Interviewer: An arginine on a strand of the target, a DUF393 domain-containing protein from Actinomycetes, faces our nanobody's binding loops. Both chains are numbered sequentially.

The target is: MLHNLVDLVFDGQCGFCTRAAYAIKRLDRKARIRLHPAQRPGVHERFSLTEADTQEAAWAFTHDRSAAGAESINLVLDVTFGTRLFTQFYRLPGIRNLQDLAYTWVAQHRYLLRGTTPWCQSHPGDCHLGTQTAHCSL

The starting nanobody is: EVKLVESGGGLVQPGGSLRLSCAASGSISSLSSTGWYRQTPGKQRDLVADISSDGNIFYGDSVKGRFTISRDNTKNTVYLQMNSLKPEDTAVYYCYGEGPDGGLYWGQGTQVTVSS

The two are predicted to dock like this:
Amino acid sequence: MLHNLVDLVFDGQCGFCTRAAYAIKRLDRKARIRLHPAQRPGVHERFSLTEADTQEAAWAFTHDRSAAGAESINLVLDVTFGTRLFTQFYRLPGIRNLQDLAYTWVAQHRYLLRGTTPWCQSHPGDCHLGTQTAHCSL
Amino acid sequence: EVKLVESGGGLVQPGGSLRLSCAASGSISSLSSTGWYRQTPGKQRDLVADISSDGNIFYGDSVKGRFTISRDNTKNTVYLQMNSLKPEDTAVYYCYGEGPDGGLYWGQGTQVTVSS
Repeated sequence: MLHNLVDLVFDGQCGFCTRAAYAIKRLDRKARIRLHPAQRPGVHERFSLTEADTQEAAWAFTHDRSAAGAESINLVLDVTFGTRLFTQFYRLPGIRNLQDLAYTWVAQHRYLLRGTTPWCQSHPGDCHLGTQTAHCSL
Repeated sequence: EVKLVESGGGLVQPGGSLRLSCAASGSISSLSSTGWYRQTPGKQRDLVADISSDGNIFYGDSVKGRFTISRDNTKNTVYLQMNSLKPEDTAVYYCYGEGPDGGLYWGQGTQVTVSS
């Protein structure tokens, strides 16, 4: 079976992160990207992630790979365009270090970056936690 | 827009089986994934099973080996075969589908009760 799908887990309470997810999805002409706000019930269990994992970085999964942070963006781009070039360039030590540094800077300053309506605000049923308080992520 | 309607819920004894159906009013092939959540009163929804457009399947740990998800694109229907049912499987089961924009479409829910 071909590996034509990637699952992207992102912070659905972050407006910049939501804008980034929409921007990537607009490139997705063949519907290969599935979006998962981390606050959707079952997402952490489905992908074997903790809340700390999803607070620190975005994550991407194919049926045989997982990646976080800058690597996750490269994996999503590879699947979107049907190539291996983005992840192959990421594996170079200088490129990896540069992309990881840039990703970390963006992640630390994401609340200063211009965003859109957070995913969980525009899709309130998607982030519901039943009777459990929704304060766990902040 | 896709509307989802569940059927097949009911009362069953422990060890029994039920088959849930989820009929779509639009083309189910336009969804990137379809599946089932369940919700017990006072708890958050649990992801039960998911089947993606490429045929990849996920099961929650508590149901793996007992439940089987399938879909029939020609009938626009998703099925959940539930075997070896336990009292802890008692919940409202919701069908869902993921649209091309990443948002979820939900059914109304069907009650499954496992009780002696």

Designer: That arginine is R34. Every structure and outcome here comes from computer prediction, with nothing measured at the bench.

Interviewer: Binder S32, in CDR1, rests against it. What does S32→L do?

Designer: Predicted affinity increases, and the change stays. Leucine reaches target A31 as well as R34, probably burying more nonpolar surface. Binder D50 gains a salt bridge to R34, though hydrogen bonds from binder S52 and G102 disappear.

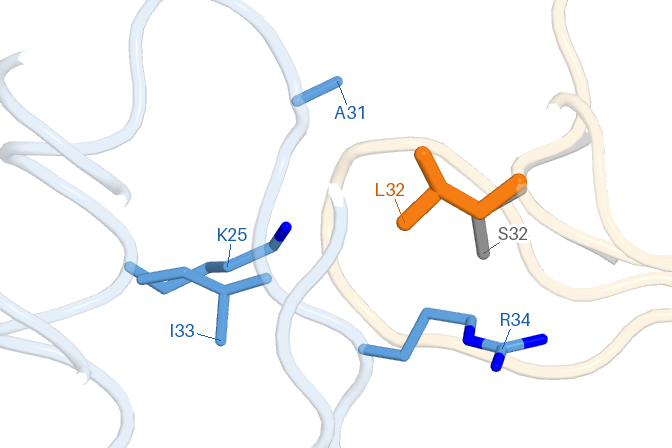
S32→L beside target A31 and R34, with the old side chain gray, the new one orange and target residues blue. Here and below, any dashes link polar atoms that lie close in one sampled model; the text counts only contacts that most of the models share.

Interviewer: What about L32→V, shortening that side chain against target A31 and R34?

Designer: This mutant is expected to be a weaker binder. Valine touches the same residues but may fill the space less well. Leucine remains.

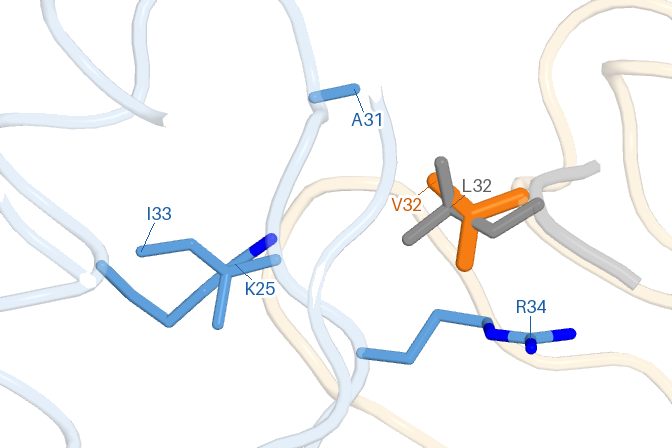
L32→V near target A31 and R34.

Interviewer: Binder S33 grazes target R34, and N56 in CDR2 grazes target H63. And with S33→T and N56→E?

Designer: Predicted affinity decreases, so neither is kept. T33 hydrogen-bonds to R34, while E56 stays peripheral. Binder D50 loses its bridge to R34, which may outweigh the new bond.

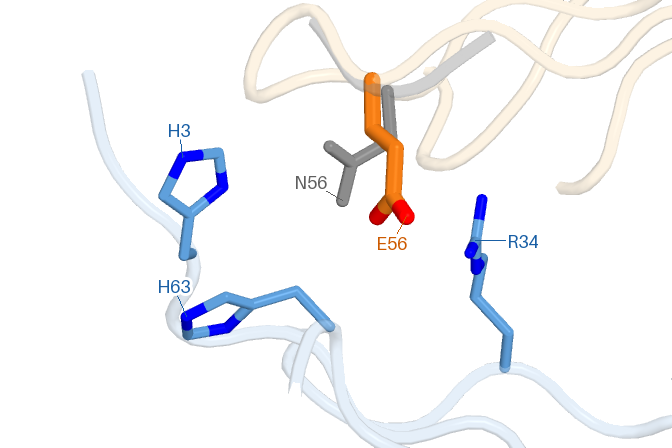
N56→E near target R34 and H63.

Interviewer: Suppose L32→V comes with L104→Y in CDR3. The leucines lie against target A31 and R34, and target R40, respectively.

Designer: We expect a much weaker binder. Y104 hydrogen-bonds to R40, but V32 loses A31. The drop exceeds that from valine alone, suggesting tyrosine adds a cost.

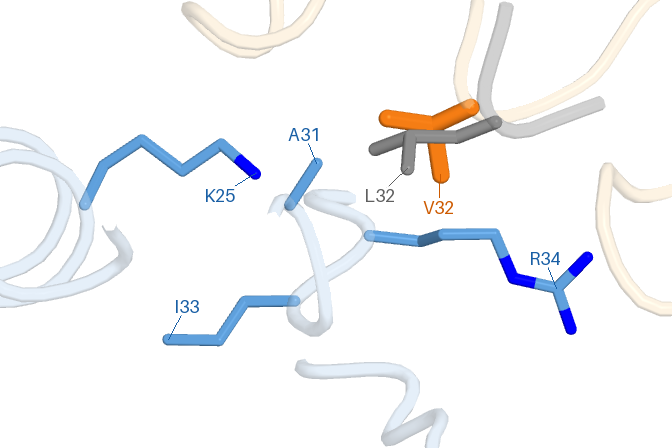
L32→V with target A31 and R34.

Interviewer: How about S33→A, at the fringe of target R34, with F58→Y, where CDR2 leans on target R46?

Designer: Predicted affinity increases, making this the best design so far. A33 settles against R34, Y58 keeps the R46 contact, and binder E98 gains a salt bridge to R34. Closer engagement of R34 may help, but neither change can be credited alone.

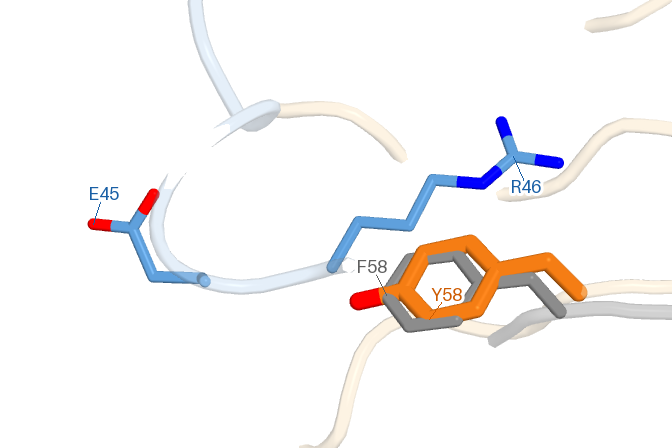
F58→Y beside target E45 and R46.

Interviewer: Take A33→G, E98→Q and G102→S. A33 touches target R34, E98 salt-bridges to it, and G102 skims target K25, R40 and W119.

Designer: The mutant is expected to be a stronger binder, and all three carry forward. G33 retreats from R34. Q98 hydrogen-bonds to R34 and the target's L35 backbone, and S102 to the target's I33 and L35 backbone. A strand's exposed backbone suits neutral polar partners, which plausibly repays the lost salt bridge.

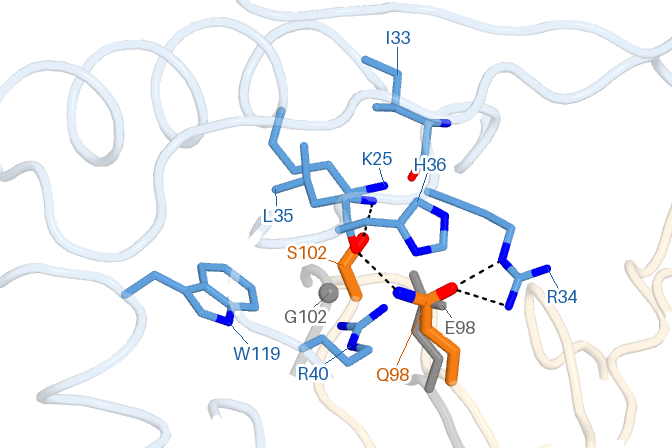
G102→S and E98→Q along target I33, R34 and L35.

Interviewer: Binder D50 bridges target R34 and R46, while Q98 bonds to target R34 and L35. What follows from D50→S and Q98→D?

Designer: Predicted affinity decreases sharply, and the complex has no reliable placement. Serine removes a charge between the arginines, and aspartate is shorter than glutamine and cannot donate its hydrogen bonds. Either could matter.

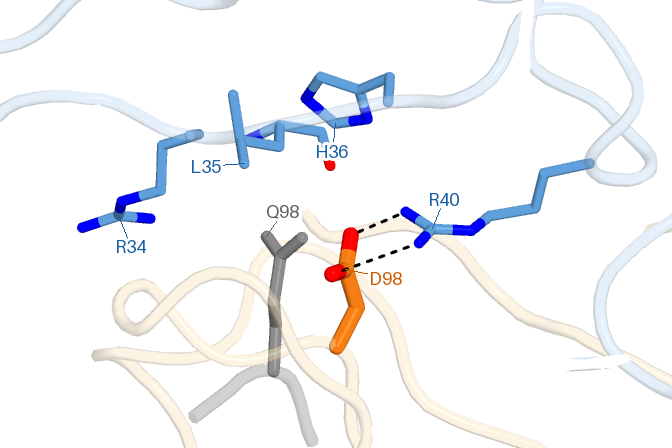
Q98→D near target R34 and L35.

Interviewer: Binder Y58 lies against target R46, and L104 against target R40 and D126. What of Y58→R with L104→N?

Designer: A far weaker binder is expected, again without a trustworthy pose. I can only infer that R58 might repel R46, and that asparagine gives up leucine's nonpolar contact.

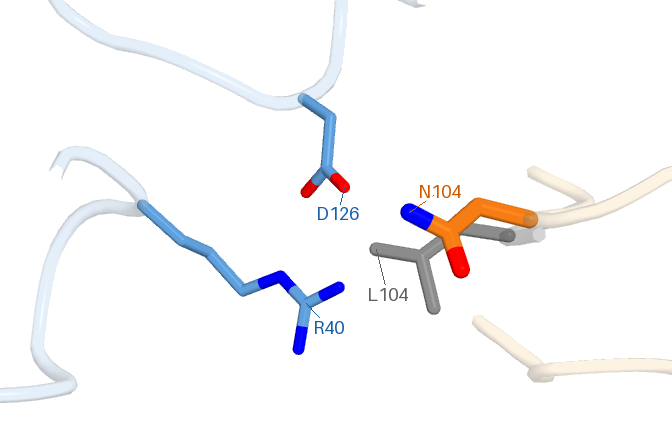
L104→N laid onto the earlier design's pose, with target R40 and D126.

Interviewer: Consider N56→D and P100→R. N56 brushes target H63, and P100's backbone hydrogen-bonds to target K25.

Designer: Predicted affinity is essentially unchanged, so neither is adopted. D56 stays marginal, and R100 touches target A31 while keeping the K25 bond, which needs no particular side chain.

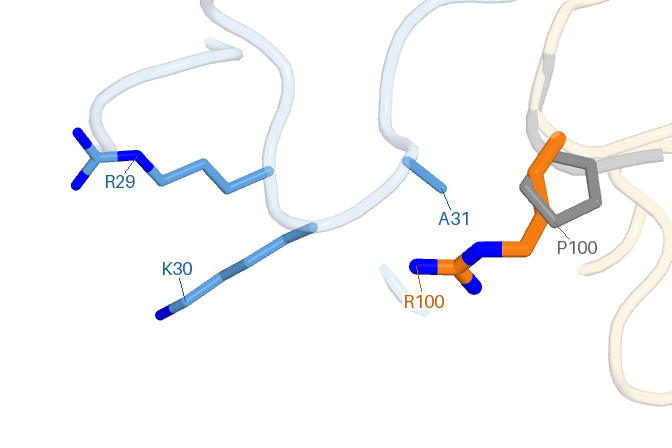
P100→R near target K30 and A31.

Interviewer: Binder G33 hardly reaches target R34. How does G33→I fare?

Designer: Predicted affinity decreases steeply. Isoleucine contacts R34, but binder D50 loses its bridge there, and binder D54 its hydrogen bond to the target's L5 backbone. A bulky, branched residue probably crowds the arginine or distorts the loop.

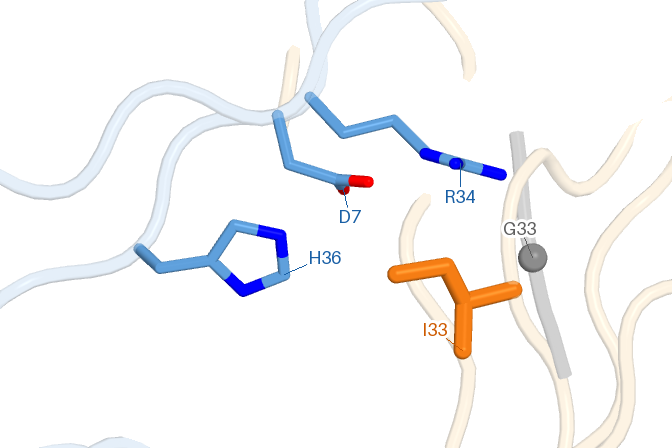
G33→I near target R34 and H36.

Interviewer: And S52→V, D54→E and D101→F? S52 skims target L5 and R34, D54 bonds to L5's backbone, and D101 grazes target K25 and W119.

Designer: Together they give a much weaker predicted binder. V52 presses against R34, E54 loses the backbone bond, and F101 makes little contact. Glutamate may be too long there, though the effects cannot be separated.

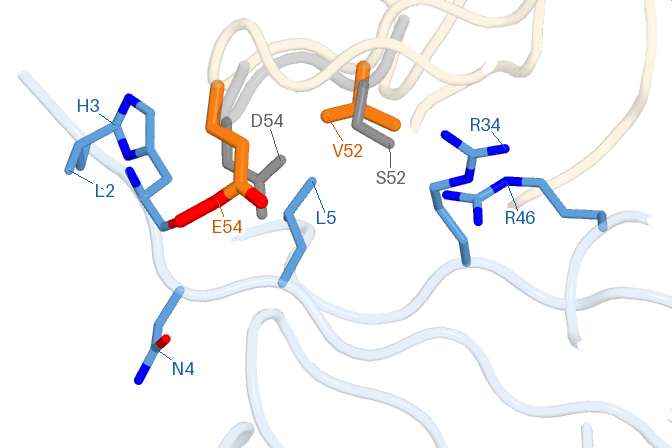
D54→E and S52→V around target L5 and R34.

Interviewer: What happens with D50→T, at the bridge to target R34 and R46, and Y58→F, against R46?

Designer: There is a large decrease in predicted affinity. T50 loses the salt bridges, and binder D54 pairs with R34 instead of bonding to target L5. F58 still meets R46, so the missing charge is the likelier cause.

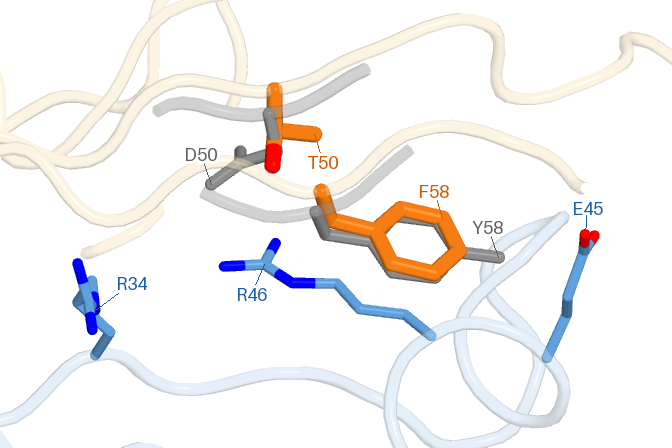
Y58→F and D50→T near target R34, E45 and R46.

Interviewer: S52 lightly touches target L5 and R34, and S102 bonds to the target's I33 and L35 backbone. What about S52→I with S102→T?

Designer: The mutant is expected to bind far more weakly. I52 contacts L5 and R34, and T102 contacts target L35 and W119, but the backbone bonds from binder positions 102 and 54 vanish. The added bulk may displace them.

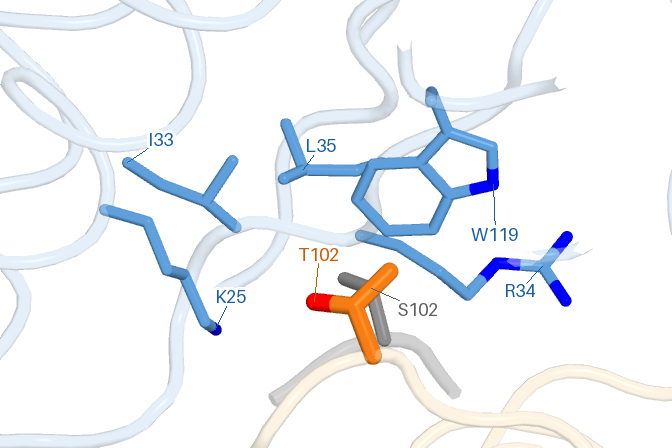
S102→T near target I33, L35 and W119.

Interviewer: Now S52→P, at the edge of target L5 and R34, with Y58→D, where the ring meets target R46?

Designer: Predicted affinity decreases heavily, although D58 forms a salt bridge with R46. Binder D54 and S102 lose their bonds to target L5 and I33. Proline may bend CDR2, or the charge may be a poor substitute for the ring.

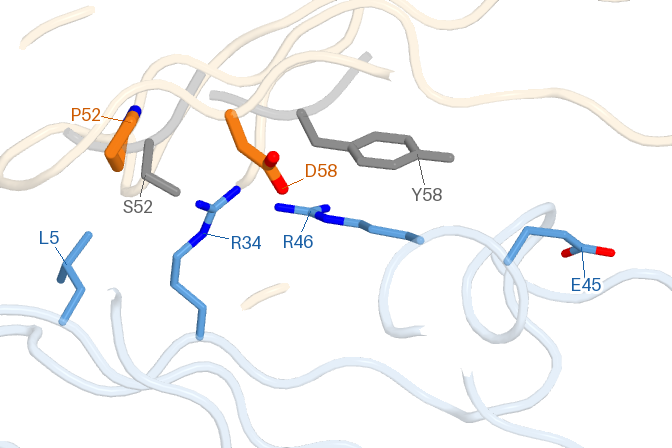
Y58→D and S52→P near target L5, R34 and R46.

Interviewer: L104 touches target R40 and D126. What does L104→I do?

Designer: Predicted affinity holds about level, and leucine stays. Isoleucine keeps R40 but loses D126, suggesting that the latter contact is dispensable.

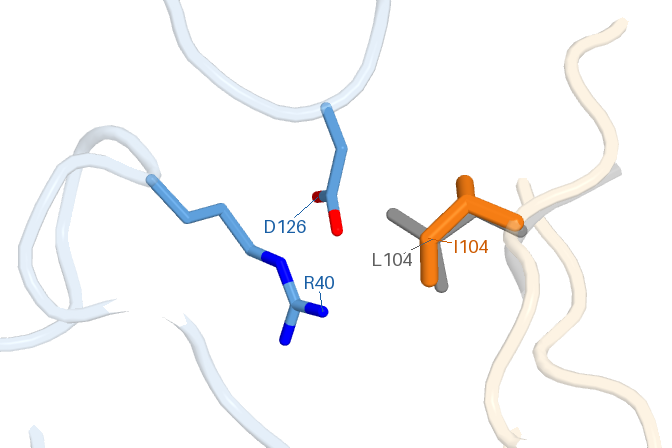
L104→I beside target R40 and D126.

Interviewer: And L32→I, against target A31 and R34, with Y58→F, against target R46?

Designer: Expected binding is about the same, so the best design so far stands. Both keep their contacts. The tyrosine hydroxyl seems to matter little, which further implicates D50→T in the earlier pairing.

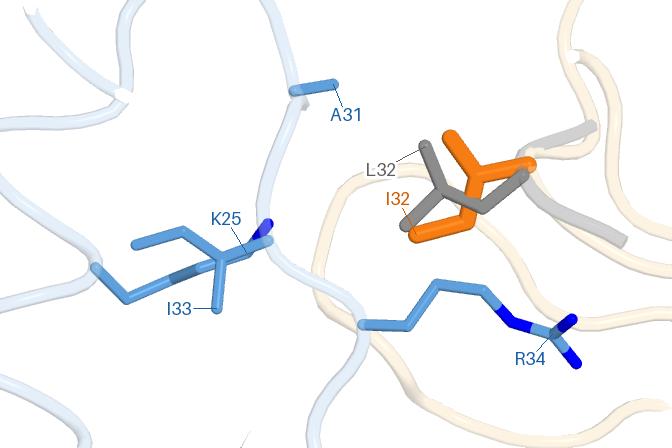
L32→I near target A31 and R34.

Interviewer: What of Y58→H, facing target R46, with L104→F, facing target R40 and D126?

Designer: Predicted affinity decreases greatly. H58 keeps R46 and F104 keeps R40, but the bonds from binder D54 to target L5 and from S102 to target I33 are lost. A ring at 104 may fit poorly, as tyrosine hinted, though histidine could contribute.

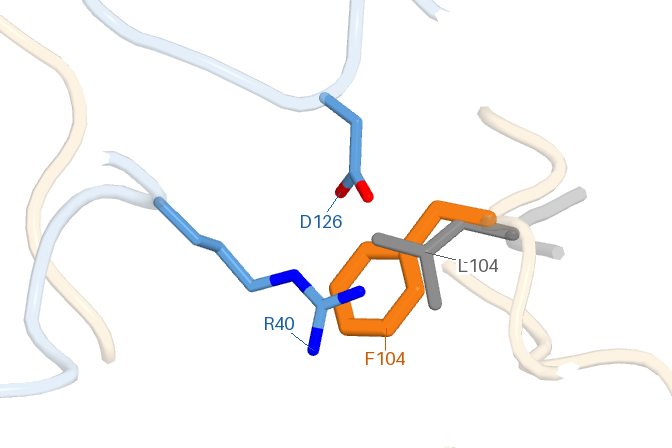
L104→F beside target R40 and D126.

Interviewer: Take L32→A, D50→E and S53→T. L32 touches target A31 and R34, D50 bridges target R34 and R46, and S53 grazes target L5.

Designer: This is expected to be a weaker binder. E50 preserves the salt bridges and T53 meets L5, but A32 loses A31, and binder S102 its bond to target I33. Shrinking position 32 plausibly contributes, as with valine.

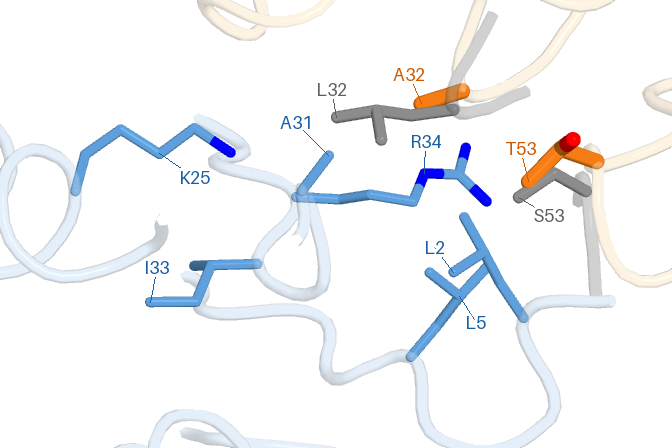
L32→A and S53→T near target L5, A31 and R34.

Interviewer: Which design comes out best overall?

Designer: The one carrying S32→L, S33→G, F58→Y, E98→Q and G102→S. Its interface is confidently modelled, and its predicted affinity is far above the start's.

Its sequence is: EVKLVESGGGLVQPGGSLRLSCAASGSISSLLGTGWYRQTPGKQRDLVADISSDGNIYYGDSVKGRFTISRDNTKNTVYLQMNSLKPEDTAVYYCYGQGPDSGLYWGQGTQVTVSS

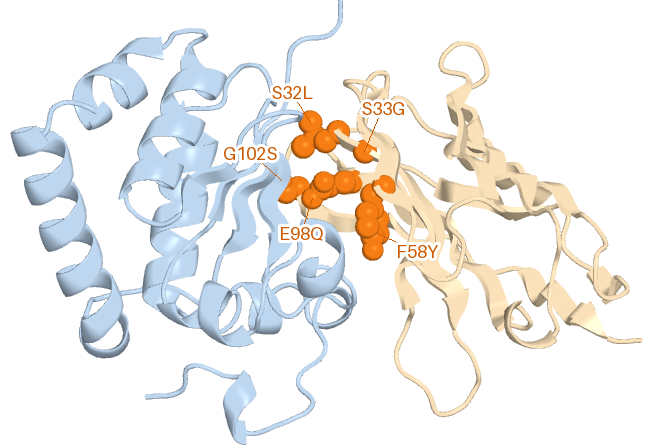
The final complex, target pale blue and binder pale orange, with side chains that differ from the start as orange spheres.

Interviewer: So what does this target want from a binder?

Designer: The predictions favor an acid at binder position 50, between target R34 and R46, with phenylalanine or tyrosine at 58 against R46. They favor leucine or isoleucine at 32, covering target A31 and R34, and at 104, against target R40. Binder Q98, S102 and D54 supply hydrogen bonds to the target's backbone, while framework Y37, Q44 and L47, never varied, sit around target P41 and G42.

They argue against bulk at 33, shortening 32 and neutralizing 50. Less certainly, since these changes come in combinations, they disfavor replacing S52, charges at 58 and rings at 104. A new contact with an arginine rarely appears to pay when the surrounding bonds are lost.